The binder covered a largely helical surface of the HigA2-like helix-turn-helix domain-containing protein from Burkholderia, where hydrophobic side chains lay alongside a tyrosine, a glutamate and several small polar residues.

Target sequence: MKRRSSHRRAGRPPAESDSDFDLDLADEAMLAAKSRFVQKLNMLMATYGLSEAEAAAIAEMVRPPDTPAQRERLRNVSLDQLIMTLMSFGQHVEIVVTPAERPGLTGITVSA

The binder was a 120-residue nanobody (VHH) with this starting sequence: QLQLVESGGGLVQPGGSLRLSCEASGFTSNYLLMAWYRQAPGKQRELVAFIFSAGPIFYADSVKGRFTISRDNAKNTVYLQMNSLRPEDTAIYYCAKGVPTPPPRVEYYWGKGTPVTVSS

Predicted starting complex, target first:
């Protein structure tokens, strides 16, 4: 199912009560979180000293999302795959879920 | 004791198929990748294929479309299905496992190899 993300930027009151989870906001929060995981994976690849062949095999998964096309590619990389790749580099991934400060402020924060 | 044991090598005619297996024992569950390398007489060892524990796969250009790497994590085993074999595929095939170790580096462990001969 495709959601339109081109809402008007200003001048419209936002939904004060969010009985439907805002899927566009959730999608952007997920992309931001994946971007932080990609950043961490690039640091790990440099630290572990992967060979050119090793780096090439995961290059599309870890490519920084610097362009609109690269952001769309990262949207299609599963969070599961990013987390499993982090773990394969010996990382311990801790996921902590807390209540949002307000009903409309749900999101994802990555402190890697 | 950490061990990688390859099997499935042998003599096969051009155009034939072989399936190599590599069973790993003594390792922890945490690893980065498993791989197949090969070394023909008088040549340097070369990468054939590898599979990351997270799933991504790489093939050398010389085998792409003919070889398939796969794994069974429950059995700690990686496989190499080799189809459309050619005489230039003749080599000793080695299984390898890359493990992240402190200080941060990938340490490679190697099997003893299984010979493959493609000849009429």
């Amino acid at each position: 199912m495709k959601r339109r993300s081109s809402h008007r930027r200003a001048g419209r009151p936002p939904a004060e009560s969010d009985s439907d989870f805002d899927l566009d906001l959730a999608d952007e929060a997920m992309l931001a979180a994946k971007s932080r995981f990609v950043q961490k994976l690039n640091m790990l690849m440099a630290t572990y000293g992967l060979s050119e062949a090793e780096a090439a095999a995961i290059a599309e998964m870890v490519r920084p999302p610097d362009t609109p096309a690269q952001r769309e590619r990262l949207r299609n990389v599963s969070l599961d795959q990013l987390i499993m790749t982090l773990m394969s580099f010996g990382q311990h991934v801790e996921i902590v879920v807390t209540p949002a400060e307000r009903p409309g402020l749900t999101g994802i924060t990555v402190s890697a | 004791q950490l061990q990688l044991v390859e099997s499935g090598g042998g003599l096969v005619q051009p155009g034939g198929s072989l399936r190599l297996s590599c069973e790993a024992s003594g390792f922890t569950s945490n690893y980065l990748l498993m791989a197949w390398y090969r070394q023909a007489p008088g040549k340097q060892r070369e990468l054939v294929a590898f599979i990351f524990s997270a799933g991504p796969i790489f093939y050398a250009d010389s085998v792409k479309g003919r070889f398939t790497i796969s794994r069974d994590n429950a059995k700690n085993t990686v496989y190499l299905q080799m189809n459309s074999l050619r005489p230039e595929d003749t080599a000793i095939y080695y299984c390898a496992k890359g493990v992240p170790t402190p200080p941060p580096r990938v340490e490679y462990y190697w099997g003893k190899g299984t010979p493959v001969t493609v000849s009429s």

All structures and binding effects described here were computed, and none was measured. Residues were numbered sequentially along each chain, without an antibody numbering scheme. Each variant was made from, and compared with, the best design up to that point, termed the parent sequence.

## Variant 1: Phe52→Gly

Phe52, in the binder's second complementarity-determining region (CDR2), rested against target Glu54, Ala57 and Ile58. Carrying Phe52→Gly, the binder was predicted to be severely impaired in binding relative to the parent sequence. No reliable pose emerged, and the change was dropped. Removing the side chain probably left a hydrophobic part of the target helix uncovered.

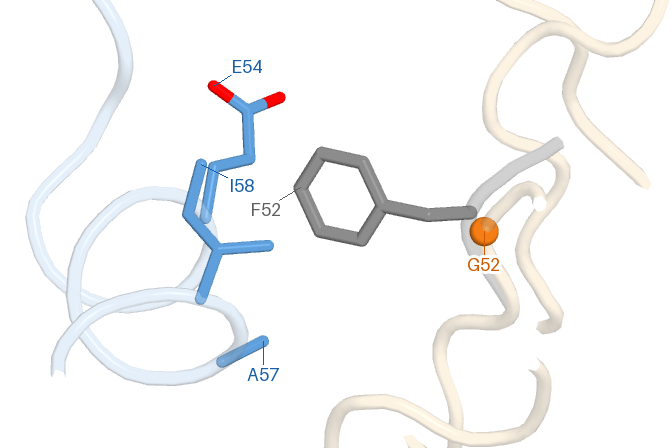
Phe52→Gly laid onto the parent pose, with the old side chain in gray, the new residue in orange and target Glu54, Ala57 and Ile58 in blue. In every panel, a dashed line is a polar contact in that particular model; some don't hold up in repeat predictions, and the text doesn't count them.

## Variant 2: Tyr108→Val

Tyr108 in CDR3 lay against target Glu54 and hydrogen-bonded to it. Predicted binding by the Tyr108→Val variant trailed far behind that of the parent sequence, which was retained. The binder could not be placed with confidence. Short and nonpolar, valine likely deprived the target carboxylate of a hydrogen-bond donor.

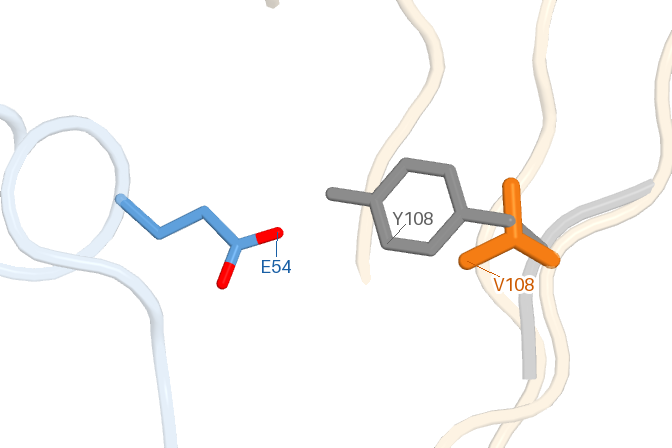
Tyr108→Val laid onto the parent pose, beside target Glu54.

## Variant 3: Tyr31→Leu

Tyr31 in CDR1 only grazed target Ser88. Tyr31→Leu was computed to be strongly affinity-reducing and was discarded. The variant had no dependable pose, and the tyrosine's marginal contact did not explain so large a loss.

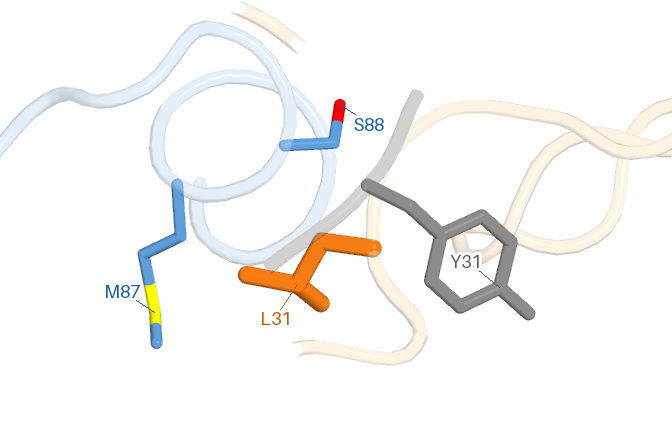
Tyr31→Leu laid onto the parent pose, near target Met87 and Ser88.

## Variant 4: Pro104→Arg

Pro104 in CDR3 sat against target Thr47 and Tyr48. With Pro104→Arg, the binder was expected to bind worse than the parent sequence, which stayed in place. Its position on the target was uncertain. Proline may have both restrained the loop and offered a compact surface to the target tyrosine, roles poorly suited to a flexible, charged arginine.

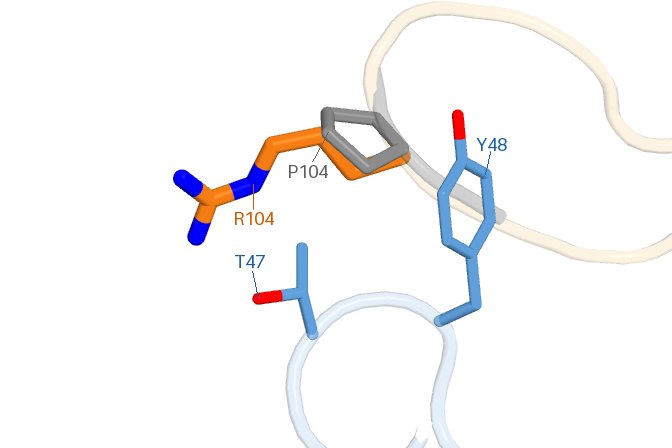
Pro104→Arg with target Thr47 and Tyr48.

## Variant 5: Ala54→Ile

The binder's Ala54, in CDR2, contacted target Met84 and Thr85. Ala54→Ile left the binder impaired in modelled binding relative to the parent sequence and was not kept. No well-defined complex was obtained. The space against this helix may have accommodated a methyl group more readily than a branched side chain.

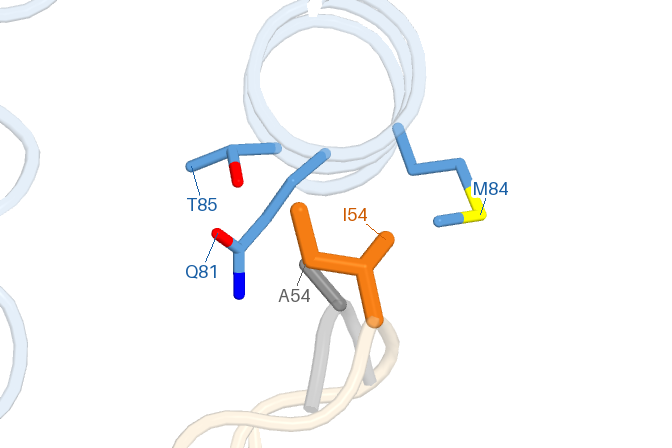
Ala54→Ile laid onto the parent pose, with target Gln81, Met84 and Thr85.

## Variant 6: Ala54→Asn

Ala54→Asn replaced the same methyl group, next to target Met84 and Thr85, with a polar side chain. Computed binding fell below that of the parent sequence, and the change was set aside. The pose was again unresolved. Since both a hydrophobic and a polar replacement fared worse, their greater size was a plausible common cause.

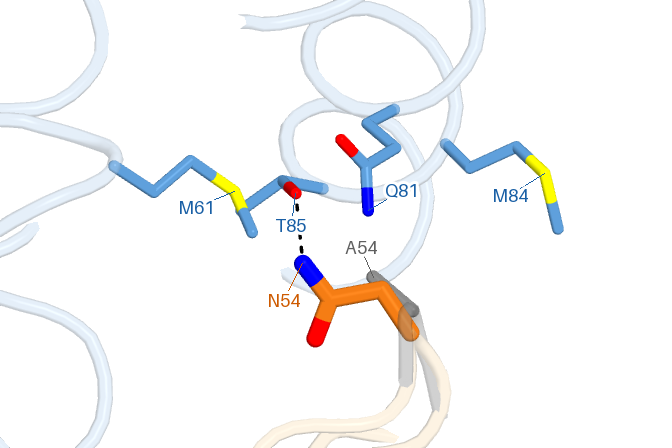
Ala54→Asn with target Met61, Gln81, Met84 and Thr85.

## Variant 7: Tyr31→Arg and Phe50→Glu

Binder Tyr31 brushed target Ser88, while Phe50 in CDR2 covered target Ala53 and Glu54. Together, Tyr31→Arg and Phe50→Glu were predicted to reduce affinity sharply, and neither was retained. No trustworthy pose was found. A carboxylate near target Glu54 could have been repelled, but the earlier leucine substitution had shown binder position 31 to be sensitive too, so either change might have been responsible.

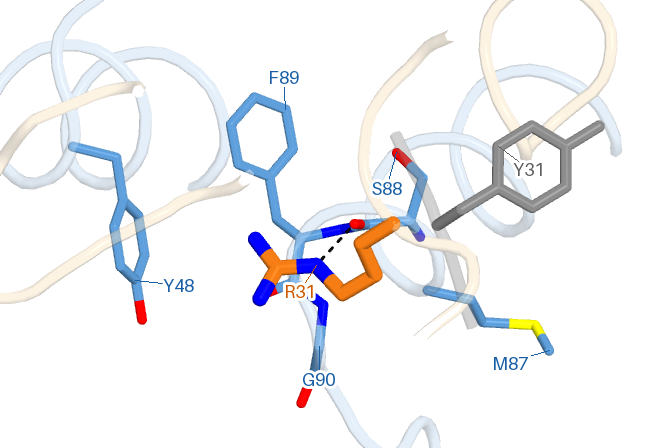
Tyr31→Arg with target Tyr48, Met87, Ser88, Phe89 and Gly90.

## Variant 8: Phe52→Leu

Phe52→Leu substituted an aliphatic group for the ring that met target Glu54, Ala57 and Ile58. The binder was predicted to bind much like the parent sequence, which was kept.

The pose shifted, bringing Leu52 against target Thr85 and Ser88. In the binder framework, Tyr37 gained hydrogen bonds to target Ser51 and Glu54, and Leu47 reached target Ala53. Binder Phe50, Ala54 and Pro56 lost their respective contacts with target Ala53, Thr85 and Ile58. Unlike glycine, leucine apparently supplied enough hydrophobic bulk to support a comparable interface.

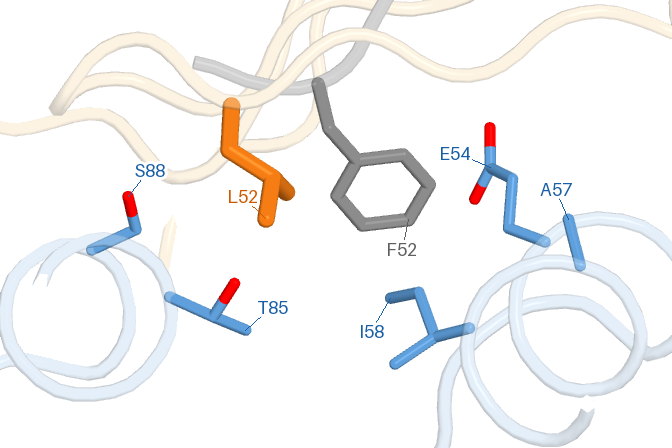
Phe52→Leu with target Glu54, Ala57, Ile58, Thr85 and Ser88.

## Variant 9: Leu33→Ala

Leu33 in CDR1 leaned on target Glu54. Carrying Leu33→Ala, the binder was weaker in predicted binding than the parent sequence and was not taken further. It lacked a reliable pose. Alanine was perhaps too short to cover the aliphatic portion of the glutamate.

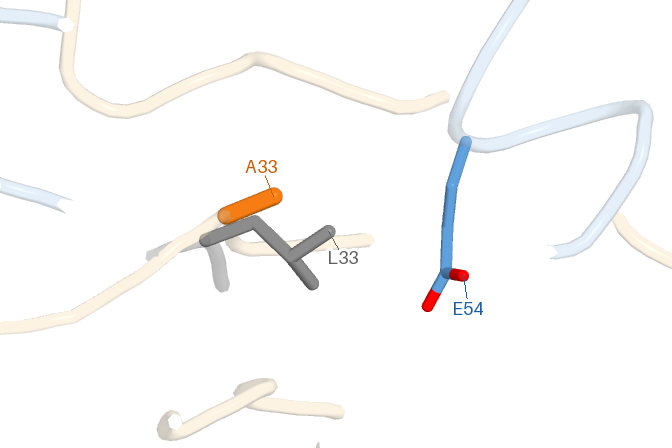
Leu33→Ala beside target Glu54.

## Variant 10: Leu32→Ile and Pro104→Ile

Leu32 in CDR1 contacted target Ser88 and Phe89, and binder Pro104 met target Thr47 and Tyr48. With Leu32→Ile and Pro104→Ile, modelled binding lagged far behind that of the parent sequence, and both were dropped. The complex was poorly defined. Branching close to the backbone may have disturbed the fit of either loop, although the two effects could not be separated.

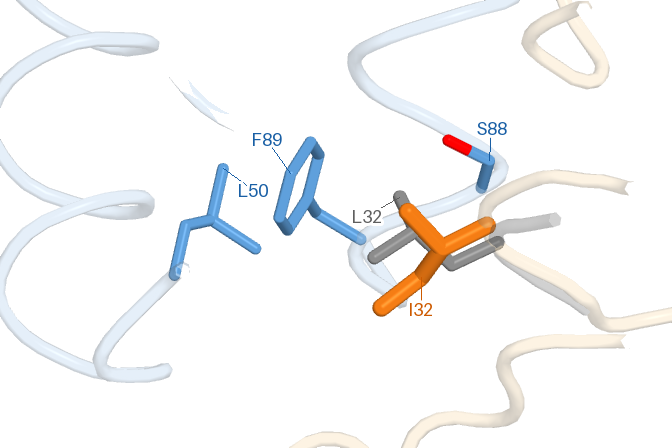
Leu32→Ile with target Leu50, Ser88 and Phe89.

## Variant 11: Pro100→Leu and Arg105→Pro

Within CDR3, Pro100 lay against target Tyr48 and Phe89, whereas Arg105 scarcely reached Tyr48. The combination of Pro100→Leu and Arg105→Pro was computed to be roughly affinity-neutral and was not adopted. Each new residue reproduced its predecessor's contacts, though binder Leu32 lost its packing against target Ser88. Leucine seemed an adequate substitute for proline against the two aromatic rings.

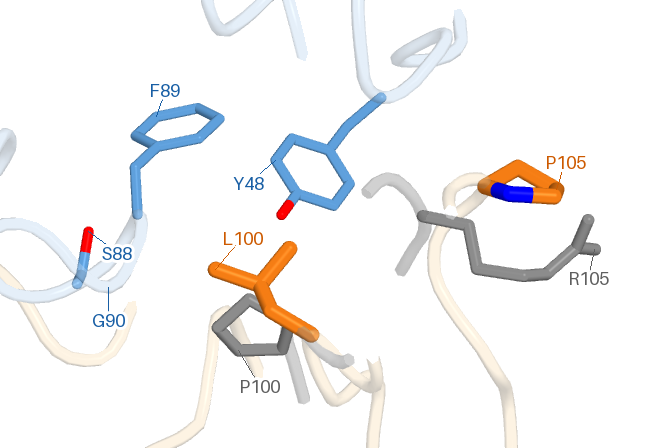
Pro100→Leu and Arg105→Pro with target Tyr48, Ser88, Phe89 and Gly90.

## Variant 12: Thr101→Ser

Thr101 in CDR3 made only glancing contact with target Tyr48. Carrying Thr101→Ser, the binder was expected to bind better than the parent sequence, and it became the new parent. Ser101 remained just as peripheral, and binder Val106 ceased to pack against target Tyr48. These contacts did not account for the gain; removing a methyl group may have let the loop settle differently.

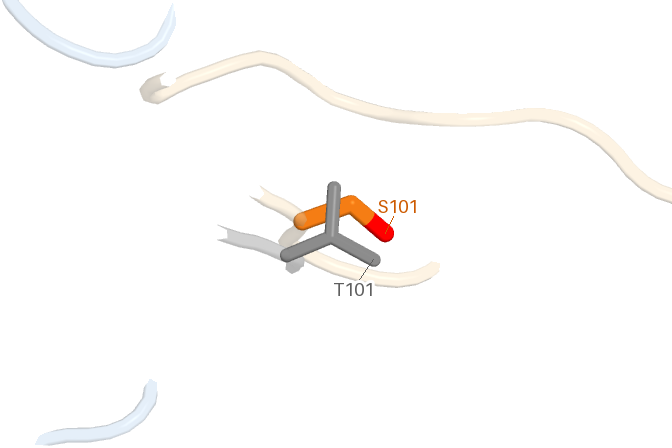
Thr101→Ser, with no target residue near enough to be drawn.

## Variant 13: Val106→Ile

Val106 in CDR3 now only skimmed target Tyr48, Leu50 and Glu54. With Val106→Ile, the binder was greatly improved in predicted binding over the parent sequence, and the change was carried forward. Ile106 packed against target Tyr48, and the two residues formed a backbone-to-backbone hydrogen bond. The benefit probably came in part from seating the loop where the main chains could pair, an interaction that need not require isoleucine itself.

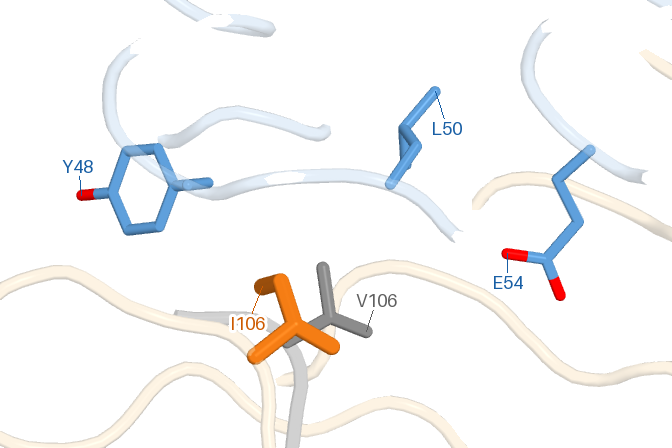
Val106→Ile with target Tyr48, Leu50 and Glu54.

## Variant 14: Pro56→Leu and Ile106→Ala

By this stage, Pro56 in CDR2 rested on target Gln81 and Met84, while binder Ile106 held target Tyr48. Predicted binding by the variant with Pro56→Leu and Ile106→Ala surpassed that of the parent sequence, and both changes were adopted.

Leu56 contacted target Gln81 and Leu82, and Ala106 preserved both the packing and the backbone hydrogen bond with target Tyr48. Binder Phe52 gained contacts with target Leu41 and Met45, while binder Leu32 exchanged target Ser88 for Tyr48. Broader hydrophobic packing was a likely source of the gain, but neither change was tested alone.

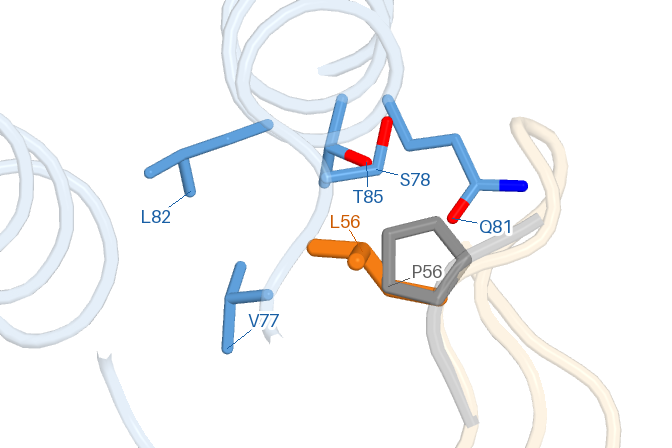
Pro56→Leu, with the parent binder laid onto the new pose, near target Val77, Ser78, Gln81, Leu82 and Thr85.

## Variant 15: Ala106→Val and Glu107→Tyr

Binder Ala106 engaged target Tyr48, whereas Glu107, next along CDR3, had no persistent target contact. Ala106→Val with Glu107→Tyr was modelled as approximately affinity-neutral, leaving the parent sequence in place. Val106 kept the backbone bond to target Tyr48 but packed against target Gly49 and Leu50, and binder Leu33 also reached that leucine. Tyr107 found no steady partner. The main-chain bond, shared by isoleucine, alanine and now valine, appeared more important than side-chain size.

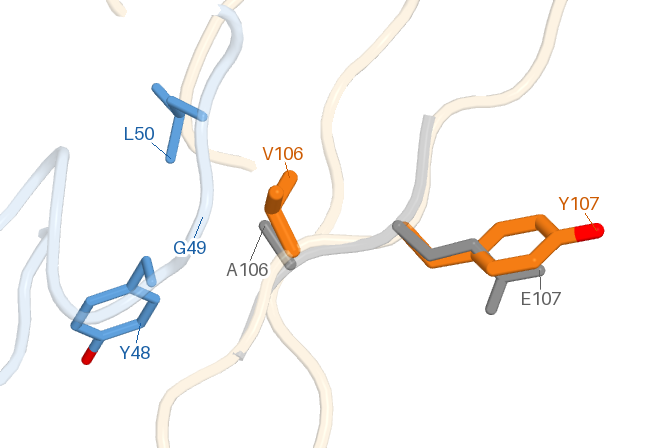
Ala106→Val and Glu107→Tyr with target Tyr48, Gly49 and Leu50.

## Variant 16: Leu33→His and Ser53→Thr

Binder Leu33 lay against target Glu54, and Ser53 in CDR2 lightly touched target Ser88. Bearing Leu33→His and Ser53→Thr, the binder was predicted to bind far worse than the parent sequence and was discarded.

In a shifted pose, His33 only grazed target Leu50, while Thr53 hydrogen-bonded to target Ser88. Binder Tyr31, Ala54 and Phe58 gained contacts with target Ser88, Gln81 and Ala57, respectively. However, binder Leu32 lost target Tyr48 and Phe89, and binder Phe52 lost target Ile58. The forfeited hydrophobic packing probably outweighed the additions. A need for leucine at position 33 would agree with Leu33→Ala, although this pair did not isolate it.

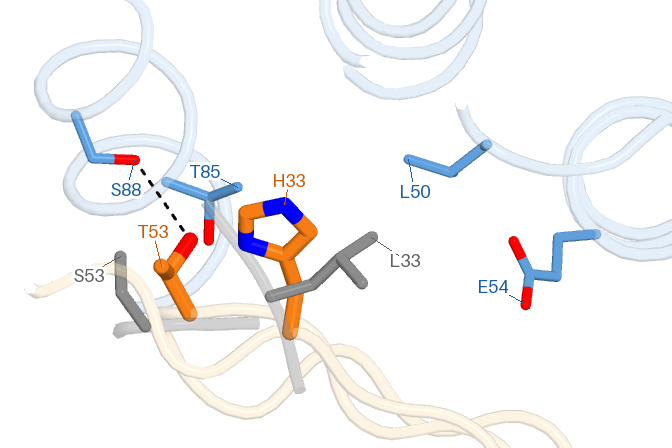
Ser53→Thr and Leu33→His with target Leu50, Glu54, Thr85 and Ser88.

## Variant 17: Phe58→Tyr

Phe58 in CDR2 contacted target Ile58 and Met61. Carrying Phe58→Tyr, the binder was essentially unchanged in computed binding, and the parent sequence was retained. Tyr58 lay against target Ala57 instead, and binder Leu56 lost contact with target Leu82. This part of the interface seemed able to absorb an added hydroxyl by repacking, without net benefit.

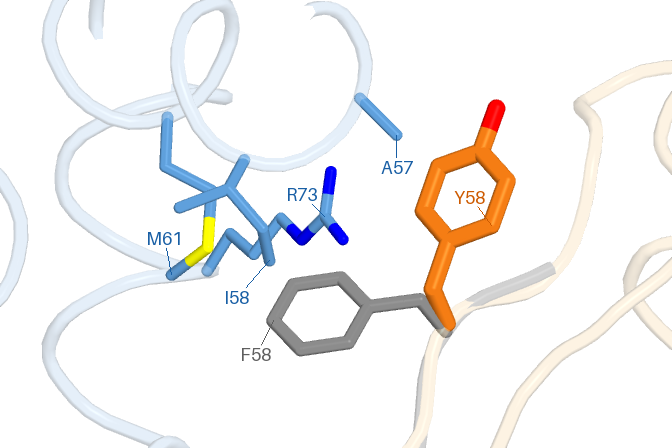
Phe58→Tyr with target Ala57, Ile58, Met61 and Arg73.

## Variant 18: Tyr108→Gln

Binder Tyr108 now packed against target Leu50 and Glu54, hydrogen-bonding to that glutamate and to the backbone of target Ser51. Predicted binding by the Tyr108→Gln variant resembled that of the parent sequence, which was kept.

Gln108 preserved only the hydrogen bond to target Glu54. Binder Leu33 and Ala106 picked up target Leu50, while binder Leu56, Pro103 and Pro104 lost target Leu82, Tyr48 and Thr47, respectively. The contrast with valine, albeit in an earlier parent, suggested that hydrogen bonding to the glutamate mattered more than an aromatic ring.

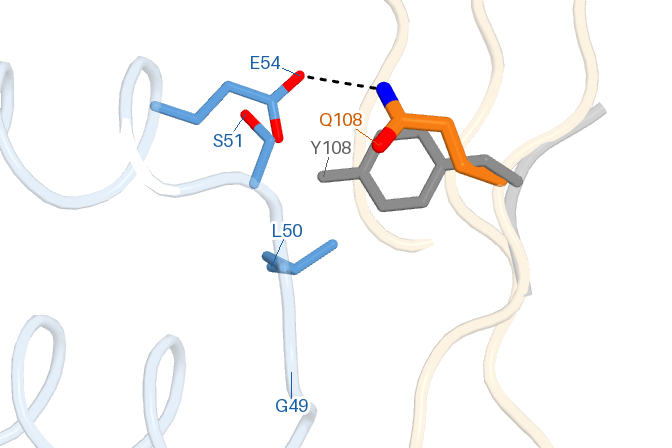
Tyr108→Gln with target Gly49, Leu50, Ser51 and Glu54.

## Variant 19: Phe52→Trp

Binder Phe52 sat among target Leu41, Met45, Ile58, Thr85 and Phe89. Phe52→Trp was predicted to be strongly affinity-reducing and was rejected.

Trp52 touched the same residues. Binder Asp61 gained a salt bridge with target Arg73, and binder Ala106 reached target Leu50, but binder Leu33, Phe50 and Pro103 lost target Glu54, Ala57 and Tyr48, respectively. The larger indole may have crowded the site and loosened the surrounding interface.

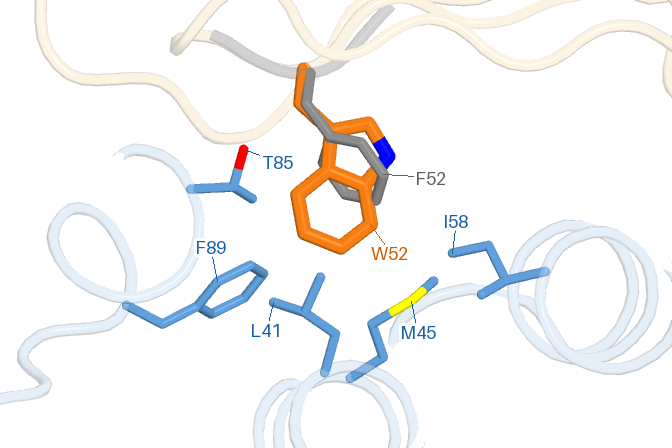
Phe52→Trp with target Leu41, Met45, Ile58, Thr85 and Phe89.

## The resulting design

The best design overall was variant 14, which differed from the start by Pro56→Leu, Thr101→Ser and Val106→Ala, the last reached by way of isoleucine. It was predicted to bind far better than the starting nanobody, and its interface was modelled with confidence.

Final sequence: QLQLVESGGGLVQPGGSLRLSCEASGFTSNYLLMAWYRQAPGKQRELVAFIFSAGLIFYADSVKGRFTISRDNAKNTVYLQMNSLRPEDTAIYYCAKGVPSPPPRAEYYWGKGTPVTVSS

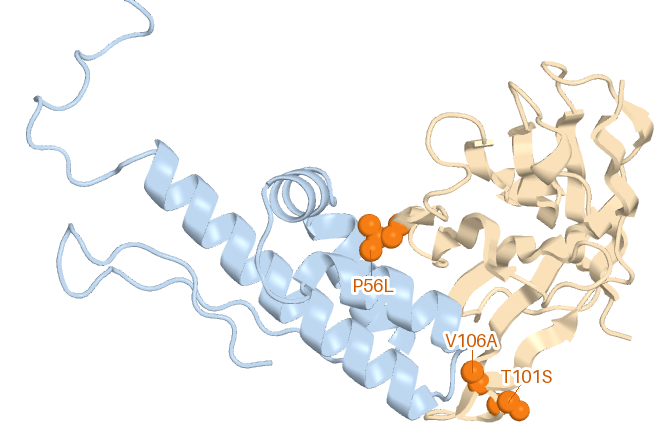
The whole final complex, with the target in pale blue, the binder in pale orange and side chains that differ from the start as orange spheres.

## What the predictions favored

The predictions favored a hydrophobic side chain of suitable size at binder position 52, where phenylalanine faced target Leu41, Met45, Ile58, Thr85 and Phe89. Leucine was tolerated in the starting design, whereas glycine and tryptophan were heavily penalized. Binder Leu32, Leu33, Phe50, Leu56 and an aromatic residue at 58 extended this packing, and position 54 was best left small.

Target Glu54 appeared to call for hydrogen-bond donors, supplied by binder Tyr37 and by tyrosine or glutamine at 108. At target Tyr48, the favored arrangement combined packing by binder Pro103 and Pro104 with a backbone hydrogen bond from position 106, where alanine, valine and isoleucine could all serve. Serine was preferred to threonine at binder position 101.

The changes to avoid, according to these predictions, were those that stripped or overfilled binder position 52, enlarged Ala54, shortened Leu33, replaced Pro104 or removed the donor at 108. Binder Tyr31 was also best preserved, despite how little of the target it touched.